The target is a disease resistance protein from Morus notabilis: MMECVKAGGFQNLKRLAFICLSGLRKVTVEQGAMPQLQELLLEDCKLLEEVPSGVEFLACLNELHIINMGDQLMSKLDPRSQDSDLSRVKHVPKVYIGPRRG

The starting antibody Fv has a heavy chain (HC) and a light chain (LC), each numbered sequentially: VH: EVQLQQSGAELVKPGSSVKISCKTSGDTSTYYEMNWVKQSHGKSLEWIGNIKSSDGKTRYNQKFKGKATLTVDKSSSTAYIQLNSLTSEDSAVYYCARYSFYLYYGVGGGMDYWGQGTTLTVSS VL: DIVMTQSPASLSASVGDTVTITCRASEFIDDFLTWYQQKQGGSPQLLVYAAENLADAVPSRFSGSGSGTQFSLKINRLQPEDFGTYYCQHDGTESYAFGGGTKLEIK

The predicted pose of the binder on its target:
């Protein structure tokens, strides 16, 4: 399953969560989509392959939570790796990546 | 919550091989590297190697190449270390430990879950 | 391979003391250094990651500092449960290396 947020979509949205979407493989955000988005939560989407394409366009994003995700996504987020995708979220002040906190 | 349960103590003769298991319960989906660590009685921790959950790729401490073989069975969430050509110097406690991220602003992680340890005694 | 040198090898202290344990890397490791606590009879437990960040549920009397090659773990107002052995570790993408440990004993 692939989700795409088109330019002009969700102009006033401030918070978005993808939770327990077991078939979700890719999310794409076009430039100009969700211009006011402040918080993005990805939780328990085990088949998601990478951080949402276009996450770098979300200039107002203040918090990004990547919780209990699958191996494929997590392998791209190792801060020690030269190929880390963390550079795509460097604009986000608060990033949490890891297991559910108890 | 995540727990790592290791197989029981082993008493073996020199020259034999042994396979120690480490079963993960409680959470099966978080990216991790499964690490194996040796601790001889009264001594420091030695890193043996690890195996990545994402692709099964292994890395070994040079000291343990040829001694240790790391594998994982993802269907049972169980990691294994096989130790070959055992000598008394291999007598130690062996730990499995999951390396996971604690990322706050992209900072890093550590070995946040450890097994209870498996005592290996190689007796002449 | 990177060698981690811990000092002191052992340390005697009383409840209420402040103690500092140091760790030196043989080459630059940035802040990819972790601290573990091992109580007698138990497995090691994560204490500090990325040189200065406390793991969950770790009391604020613990603090890590340093970068590059020189690192410290400080324990303020030592409690009875803090006695045990402390290990530093470099956690790089190519190798992991433990320090020799510091045994913290009750005086």
């Amino acid at each position: 399953m692939m989700e795409c947020v088109k330019a002009g979509g969700f102009q006033n949205l401030k918070r978005l969560a993808f939770i327990c979407l077991s078939g979700l493989r890719k999310v794409t955000v076009e430039q100009g989509a969700m211009p006011q988005l402040q918080e993005l939560l990805l939780e328990d989407c085990k088949l998601l392959e990478e951080v949402p394409s276009g996450v770098e366009f979300l200039a107002c994003l203040n918090e990004l939570h990547i919780i209990n995700m699958g191996d494929q996504l997590m392998s791209k987020l190792d801060p020690r790796s030269q190929d880390s995708d963390l550079s795509r979220v460097k604009h986000v002040p608060k990033v949490y990546i890891g297991p559910r906190r108890g | 919550e995540v727990q790592l349960q290791q197989s029981g103590a082993e008493l073996v003769k020199p020259g034999s091989s042994v396979k120690i298991s480490c079963k993960t319960s409680g959470d099966t989906s978080t990216y991790y590297e499964m690490n194996w660590v040796k601790q001889s009685h009264g001594k420091s921790l030695e890193w043996i190697g690890n195996i990545k959950s994402s692709d099964g790729k292994t890395r070994y401490n040079q000291k343990f190449k040829g001694k240790a073989t790391l594998t994982v069975d993802k269907s049972s969430s169980t990691a294994y270390i096989q130790l070959n050509s055992l000598t008394s110097e291999d007598s130690a406690v062996y730990y499995c430990a999951r390396y996971s991220f604690y990322l706050y602003y992209g900072v890093g992680g550590g070995m946040d879950y450890w097994g209870q340890g498996t005592t290996l005694t190689v007796s002449s | 391979d990177i060698v981690m040198t811990q000092s002191p090898a052992s340390l005697s202290a009383s409840v209420g003391d402040t103690v500092t344990i140091t760790c030196r890397a043989s080459e630059f490791i940035d802040d990819f250094l972790t601290w573990y606590q091992q109580k007698q009879g138990g497995s090691p437990q994560l204490l500090v990651y990325a040189a200065e960040n406390l793991a969950d549920a770790v009391p604020s009397r613990f603090s890590g500092s340093g970068s590059g090659t020189q690192f410290s773990l400080k324990i303020n107002r030592l409690q009875p449960e803090d006695f045990g052995t402390y290990y530093c570790q470099h956690d790089g993408t190519e190798s992991y290396a433990f320090g020799g440990g510091t045994k913290l004993e009750i005086k």

All structures and binding changes here are computed predictions, not measurements.

## Variant 1

What happens with HC serine 29 to threonine, HC tyrosine 99 to glycine and LC tyrosine 96 to arginine, in a starting design with no reliable placement on the target?

Predicted binding is weaker, so the start remains the current lead. Placement is still uncertain, and contacts cannot explain the result.

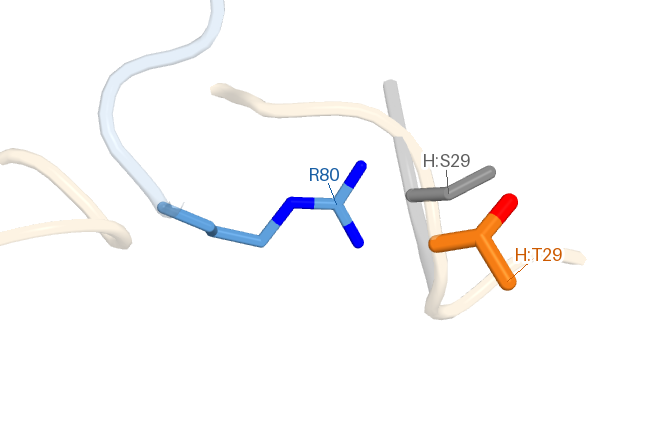
HC serine 29 to threonine, with the old binder overlaid on the new pose, the old side chain gray, the new orange and target Arg80 blue. Dashes in these pictures mark polar contacts in a single prediction; the description keeps to bonds found in a majority of the models.

## Variant 2

From the same start, what about HC serine 100 to tryptophan, HC tyrosine 102 to phenylalanine and LC tyrosine 96 to phenylalanine?

The modelled interaction gets stronger, making this the current lead. HC Trp100 rests against target Met74 and Gly98, HC Phe102 nestles among Met74, Leu77, Asp78, Pro79 and Ile97, and LC Phe96 grazes Arg80. The HC rings probably suit this largely nonpolar patch, though no replacement is tested alone.

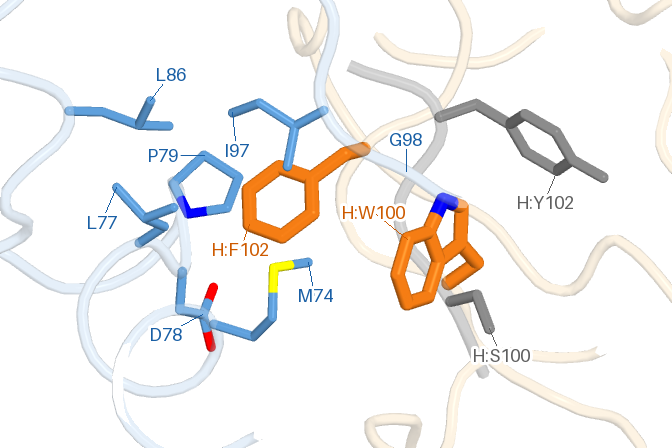
HC tyrosine 102 to phenylalanine and serine 100 to tryptophan, with target Met74, Leu77, Pro79, Ile97 and Gly98.

## Variant 3

How do HC aspartate 55 to asparagine, LC glutamate 52 to serine and LC aspartate 91 to serine fare? LC Asp91 brushes target Arg80, while the others make no lasting contact.

The variant comes out behind in the prediction and is dropped. Its binding position is too uncertain to suggest why.

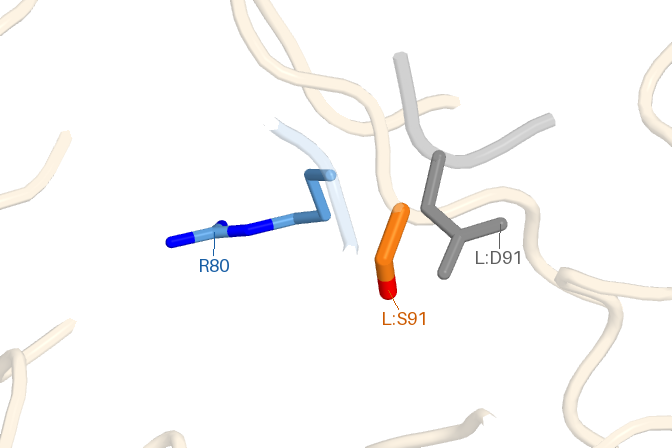
LC aspartate 91 to serine, with target Arg80.

## Variant 4

What follows from HC glutamate 33 to serine, phenylalanine 101 to valine, phenylalanine 102 to tryptophan and tyrosine 105 to valine? HC Glu33 forms a salt bridge with target Arg80, HC Phe101 meets Asp78 and Arg80, HC Phe102 occupies the nonpolar patch, and HC Tyr105 touches Val95.

Predicted binding is far weaker, and the current lead stands. No dependable pose emerges, perhaps because a charge pair disappears while the aromatic surface is reshaped.

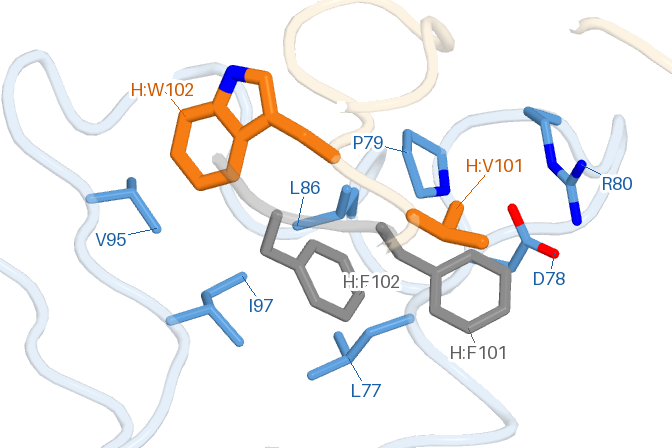
HC phenylalanine 102 to tryptophan and phenylalanine 101 to valine, overlaid on the earlier pose, with target Leu77, Asp78, Pro79, Arg80 and Ile97.

## Variant 5

What about HC serine 53 to proline, tyrosine 104 to glutamate, valine 107 to arginine and methionine 111 to isoleucine? None of the old residues consistently touches the target.

Together they are predicted to improve binding, and they join the current lead. The new residues also lack steady contacts, so any benefit may be indirect, through loop shape.

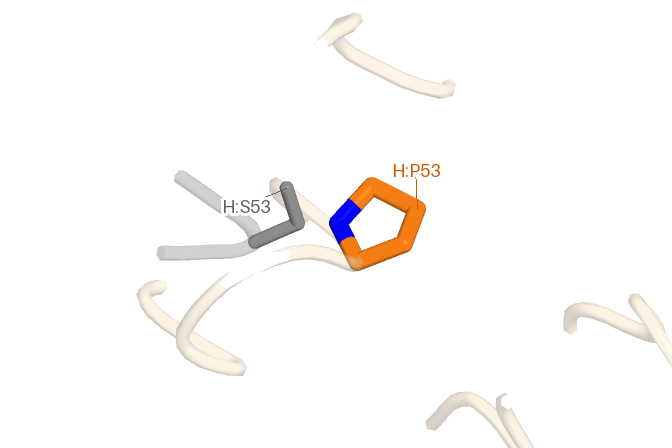
HC serine 53 to proline, with no target residue near enough to show.

## Variant 6

What is the effect of HC glutamate 33 to tryptophan, tyrosine 99 to glutamate and tryptophan 100 to phenylalanine, plus LC threonine 93 to glutamate? HC Trp100 lies on target Gly98, and the others engage Arg80.

The set is predicted to be very harmful and is discarded. The pose becomes uncertain; the added acids apparently cannot substitute for the existing salt bridge and packing around target Arg80.

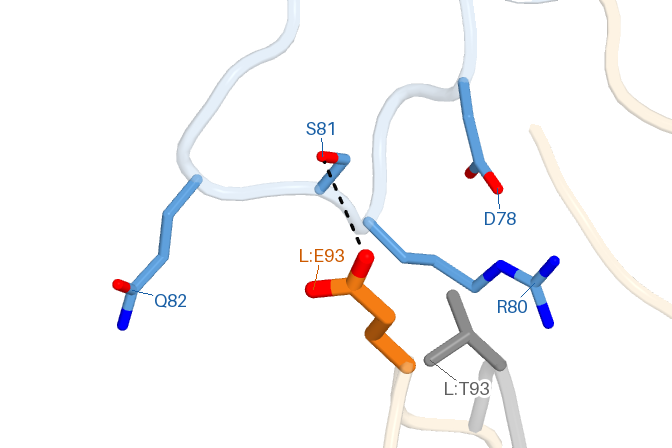
LC threonine 93 to glutamate, with target Asp78, Arg80, Ser81 and Gln82.

## Variant 7

How does the design respond to HC tyrosine 31 to arginine, HC phenylalanine 102 to tyrosine and LC aspartate 91 to asparagine? HC Tyr31 lies against target Asp71 and Met74 and hydrogen-bonds to the Ser75 backbone. HC Phe102 covers its patch, now including Leu86, and LC Asp91 skims Arg80.

The modelled interaction gets much weaker, so none is kept. New contacts are unclear, but placing a charge and a hydroxyl against nonpolar surface could be costly.

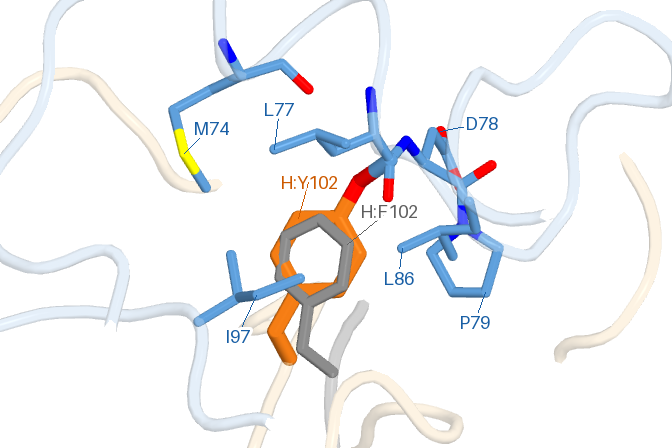
HC phenylalanine 102 to tyrosine, with target Met74, Leu77, Pro79, Leu86 and Ile97.

## Variant 8

What comes of HC tyrosine 31 to methionine, tyrosine 99 to histidine and phenylalanine 102 to arginine? The old rings touch the target helix around Met74, Arg80 and the nonpolar patch, respectively.

This variant falls far behind the current lead in the prediction, without a settled pose. One plausible cause is that arginine is hard to bury among nonpolar side chains.

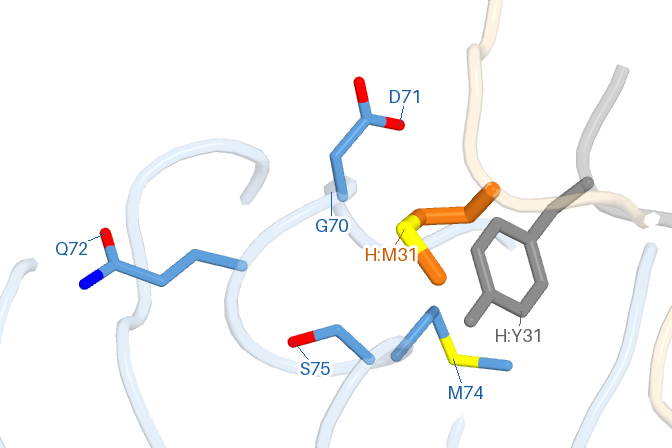
HC tyrosine 31 to methionine, with target Asp71, Met74 and Ser75.

## Variant 9

What about HC phenylalanine 101 to tyrosine, LC aspartate 91 to glutamate and LC glycine 92 to aspartate? HC Phe101 rests on target Asp78 and Arg80, LC Asp91 grazes Arg80, and LC Gly92 makes a backbone hydrogen bond to it.

They are predicted to impair binding greatly and are left out. No trustworthy pose remains; the larger side chains may crowd target Arg80 despite the complementary charge.

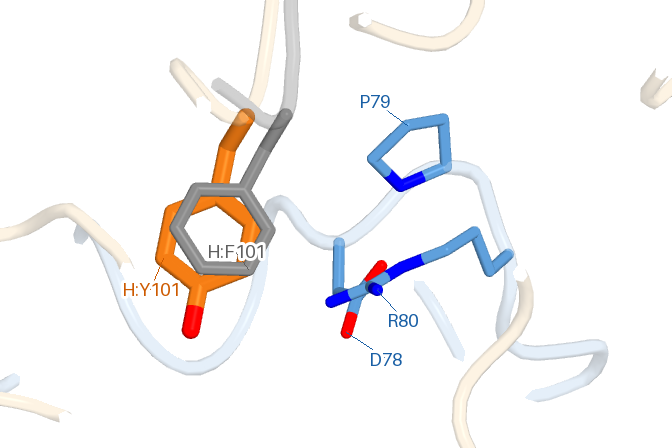
HC phenylalanine 101 to tyrosine, with target Asp78, Pro79 and Arg80.

## Variant 10

What happens when HC glycine 106 to tyrosine accompanies LC phenylalanine 32 to isoleucine, aspartate 91 to glycine and threonine 93 to serine? HC Gly106 just reaches target Leu86 and Val95. LC Phe32 lies against Pro79 and Arg80, and LC Thr93 and, lightly, LC Asp91 also meet Arg80.

Predicted binding is much weaker, leaving the current lead in place. The pose is unresolved, but smaller LC side chains may leave target Arg80 poorly supported.

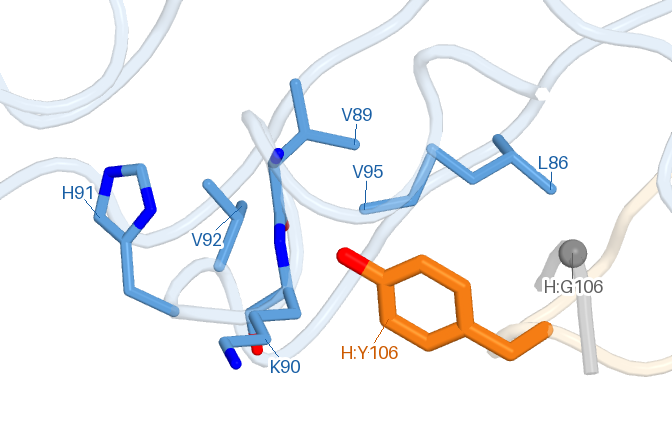
HC glycine 106 to tyrosine, with target Leu86, Val89, Lys90 and Val95.

## Variant 11

How do HC serine 29 to glycine, tyrosine 99 to leucine and tyrosine 105 to phenylalanine fare alongside LC threonine 93 to phenylalanine? HC Ser29 has no regular target partner, HC Tyr105 contacts target Lys94 and Val95, and the others touch Arg80.

The combination is predicted to be very harmful and is set aside. Without a reliable pose, disturbed packing around target Arg80 is only a possible explanation.

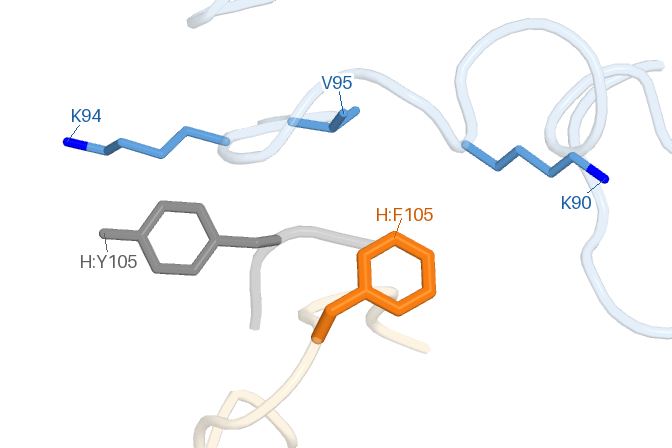
HC tyrosine 105 to phenylalanine, overlaid on the earlier pose, with target Lys90, Lys94 and Val95.

## Variant 12

What does HC lysine 52 to isoleucine do alone? The lysine makes no persistent target contact.

It is predicted to be helpful and enters the current lead. The isoleucine makes no steady contact either, but HC Trp100 regains packing against target Met74, suggesting that neighbouring loops adjust.

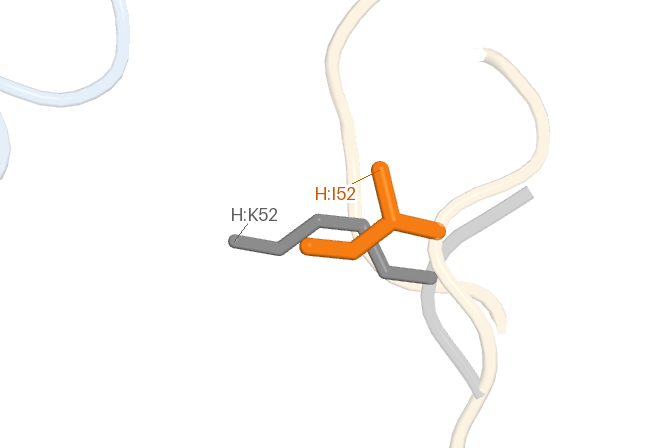
HC lysine 52 to isoleucine, with no target residue near enough to show.

## Variant 13

What follows from HC tyrosine 31 to leucine and phenylalanine 101 to tryptophan? The tyrosine touches target Asp71, Met74 and Ser75, and the phenylalanine touches Asp78 and Arg80.

The modelled interaction gets far weaker, and neither is kept. HC Leu31 no longer reaches target Ser75, while HC Trp101 trades Arg80 for Pro79. HC Ser54 also loses its hydrogen bond to Asp71, HC Trp100 its contact with Gly98, and HC Phe102 its contact with Asp78. The altered sizes seem to disturb the wider fit.

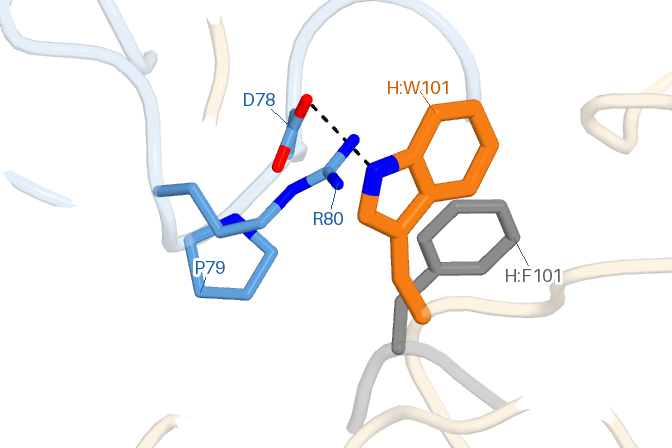
HC phenylalanine 101 to tryptophan, with target Asp78, Pro79 and Arg80.

## Variant 14

What about HC aspartate 55 to asparagine with LC aspartate 91 to serine? HC Asp55 now sits near the similarly charged target Asp71, and LC Asp91 brushes Arg80.

The pair comes out ahead in the prediction and is carried forward. HC Asn55 hydrogen-bonds to target Asp71, probably relieving repulsion, and LC Ser91 hydrogen-bonds to Arg80. Variant 3 also contains both, so its opposite outcome may reflect its LC 52 replacement or the earlier background.

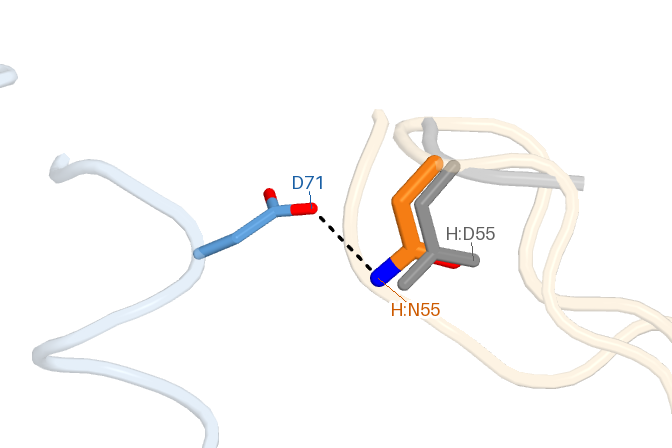
HC aspartate 55 to asparagine, with target Asp71.

## Variant 15

What is the effect of HC serine 54 to aspartate? The serine hydrogen-bonds to target Asp71.

Predicted binding is weaker, so serine stays. The hydrogen bond gives way to neighbouring negative charges, which likely repel.

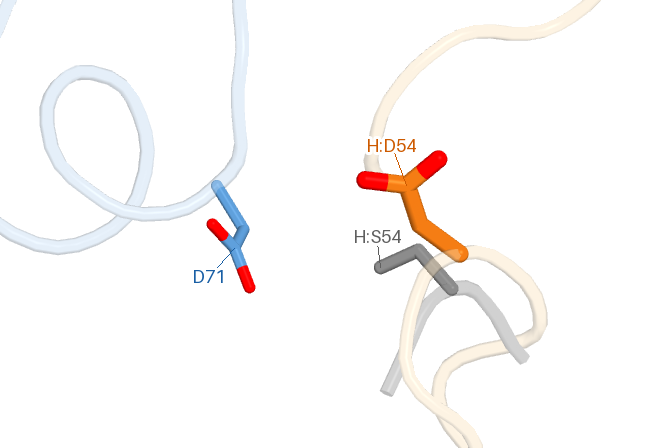
HC serine 54 to aspartate, with target Asp71.

## What the target wants

The best design is variant 14, which also carries the replacements of variants 2, 5 and 12 and is predicted to bind far more strongly than the start: VH: EVQLQQSGAELVKPGSSVKISCKTSGDTSTYYEMNWVKQSHGKSLEWIGNIIPSNGKTRYNQKFKGKATLTVDKSSSTAYIQLNSLTSEDSAVYYCARYWFFLEYGRGGGIDYWGQGTTLTVSS VL: DIVMTQSPASLSASVGDTVTITCRASEFIDDFLTWYQQKQGGSPQLLVYAAENLADAVPSRFSGSGSGTQFSLKINRLQPEDFGTYYCQHSGTESFAFGGGTKLEIK

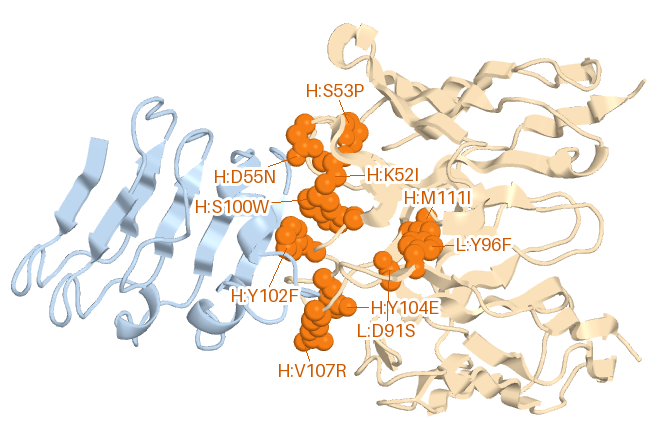
The final complex, with the target pale blue, the binder pale orange and side chains that differ from the start as orange spheres.

The predictions favor enclosing target Arg80, with a salt bridge from HC Glu33, aromatic packing from HC Tyr99, HC Phe101 and LC Phe32, and small residues at LC 91 to 93 supplying hydrogen bonds and packing. They also favor HC Phe102 on the patch of target Met74, Leu77, Pro79 and Ile97, with HC Trp100 on Gly98, HC Tyr31 along the helix and HC Tyr105 against Lys94 and Val95. Beside target Asp71, they prefer neutral hydrogen-bonding side chains, HC Ser54 and Asn55.

The predictions argue against acids near target Asp71. More tentatively, since these replacements come in groups, they disfavor polar groups at HC 102, resizing the contacting aromatics, and crowding or stripping the surroundings of target Arg80.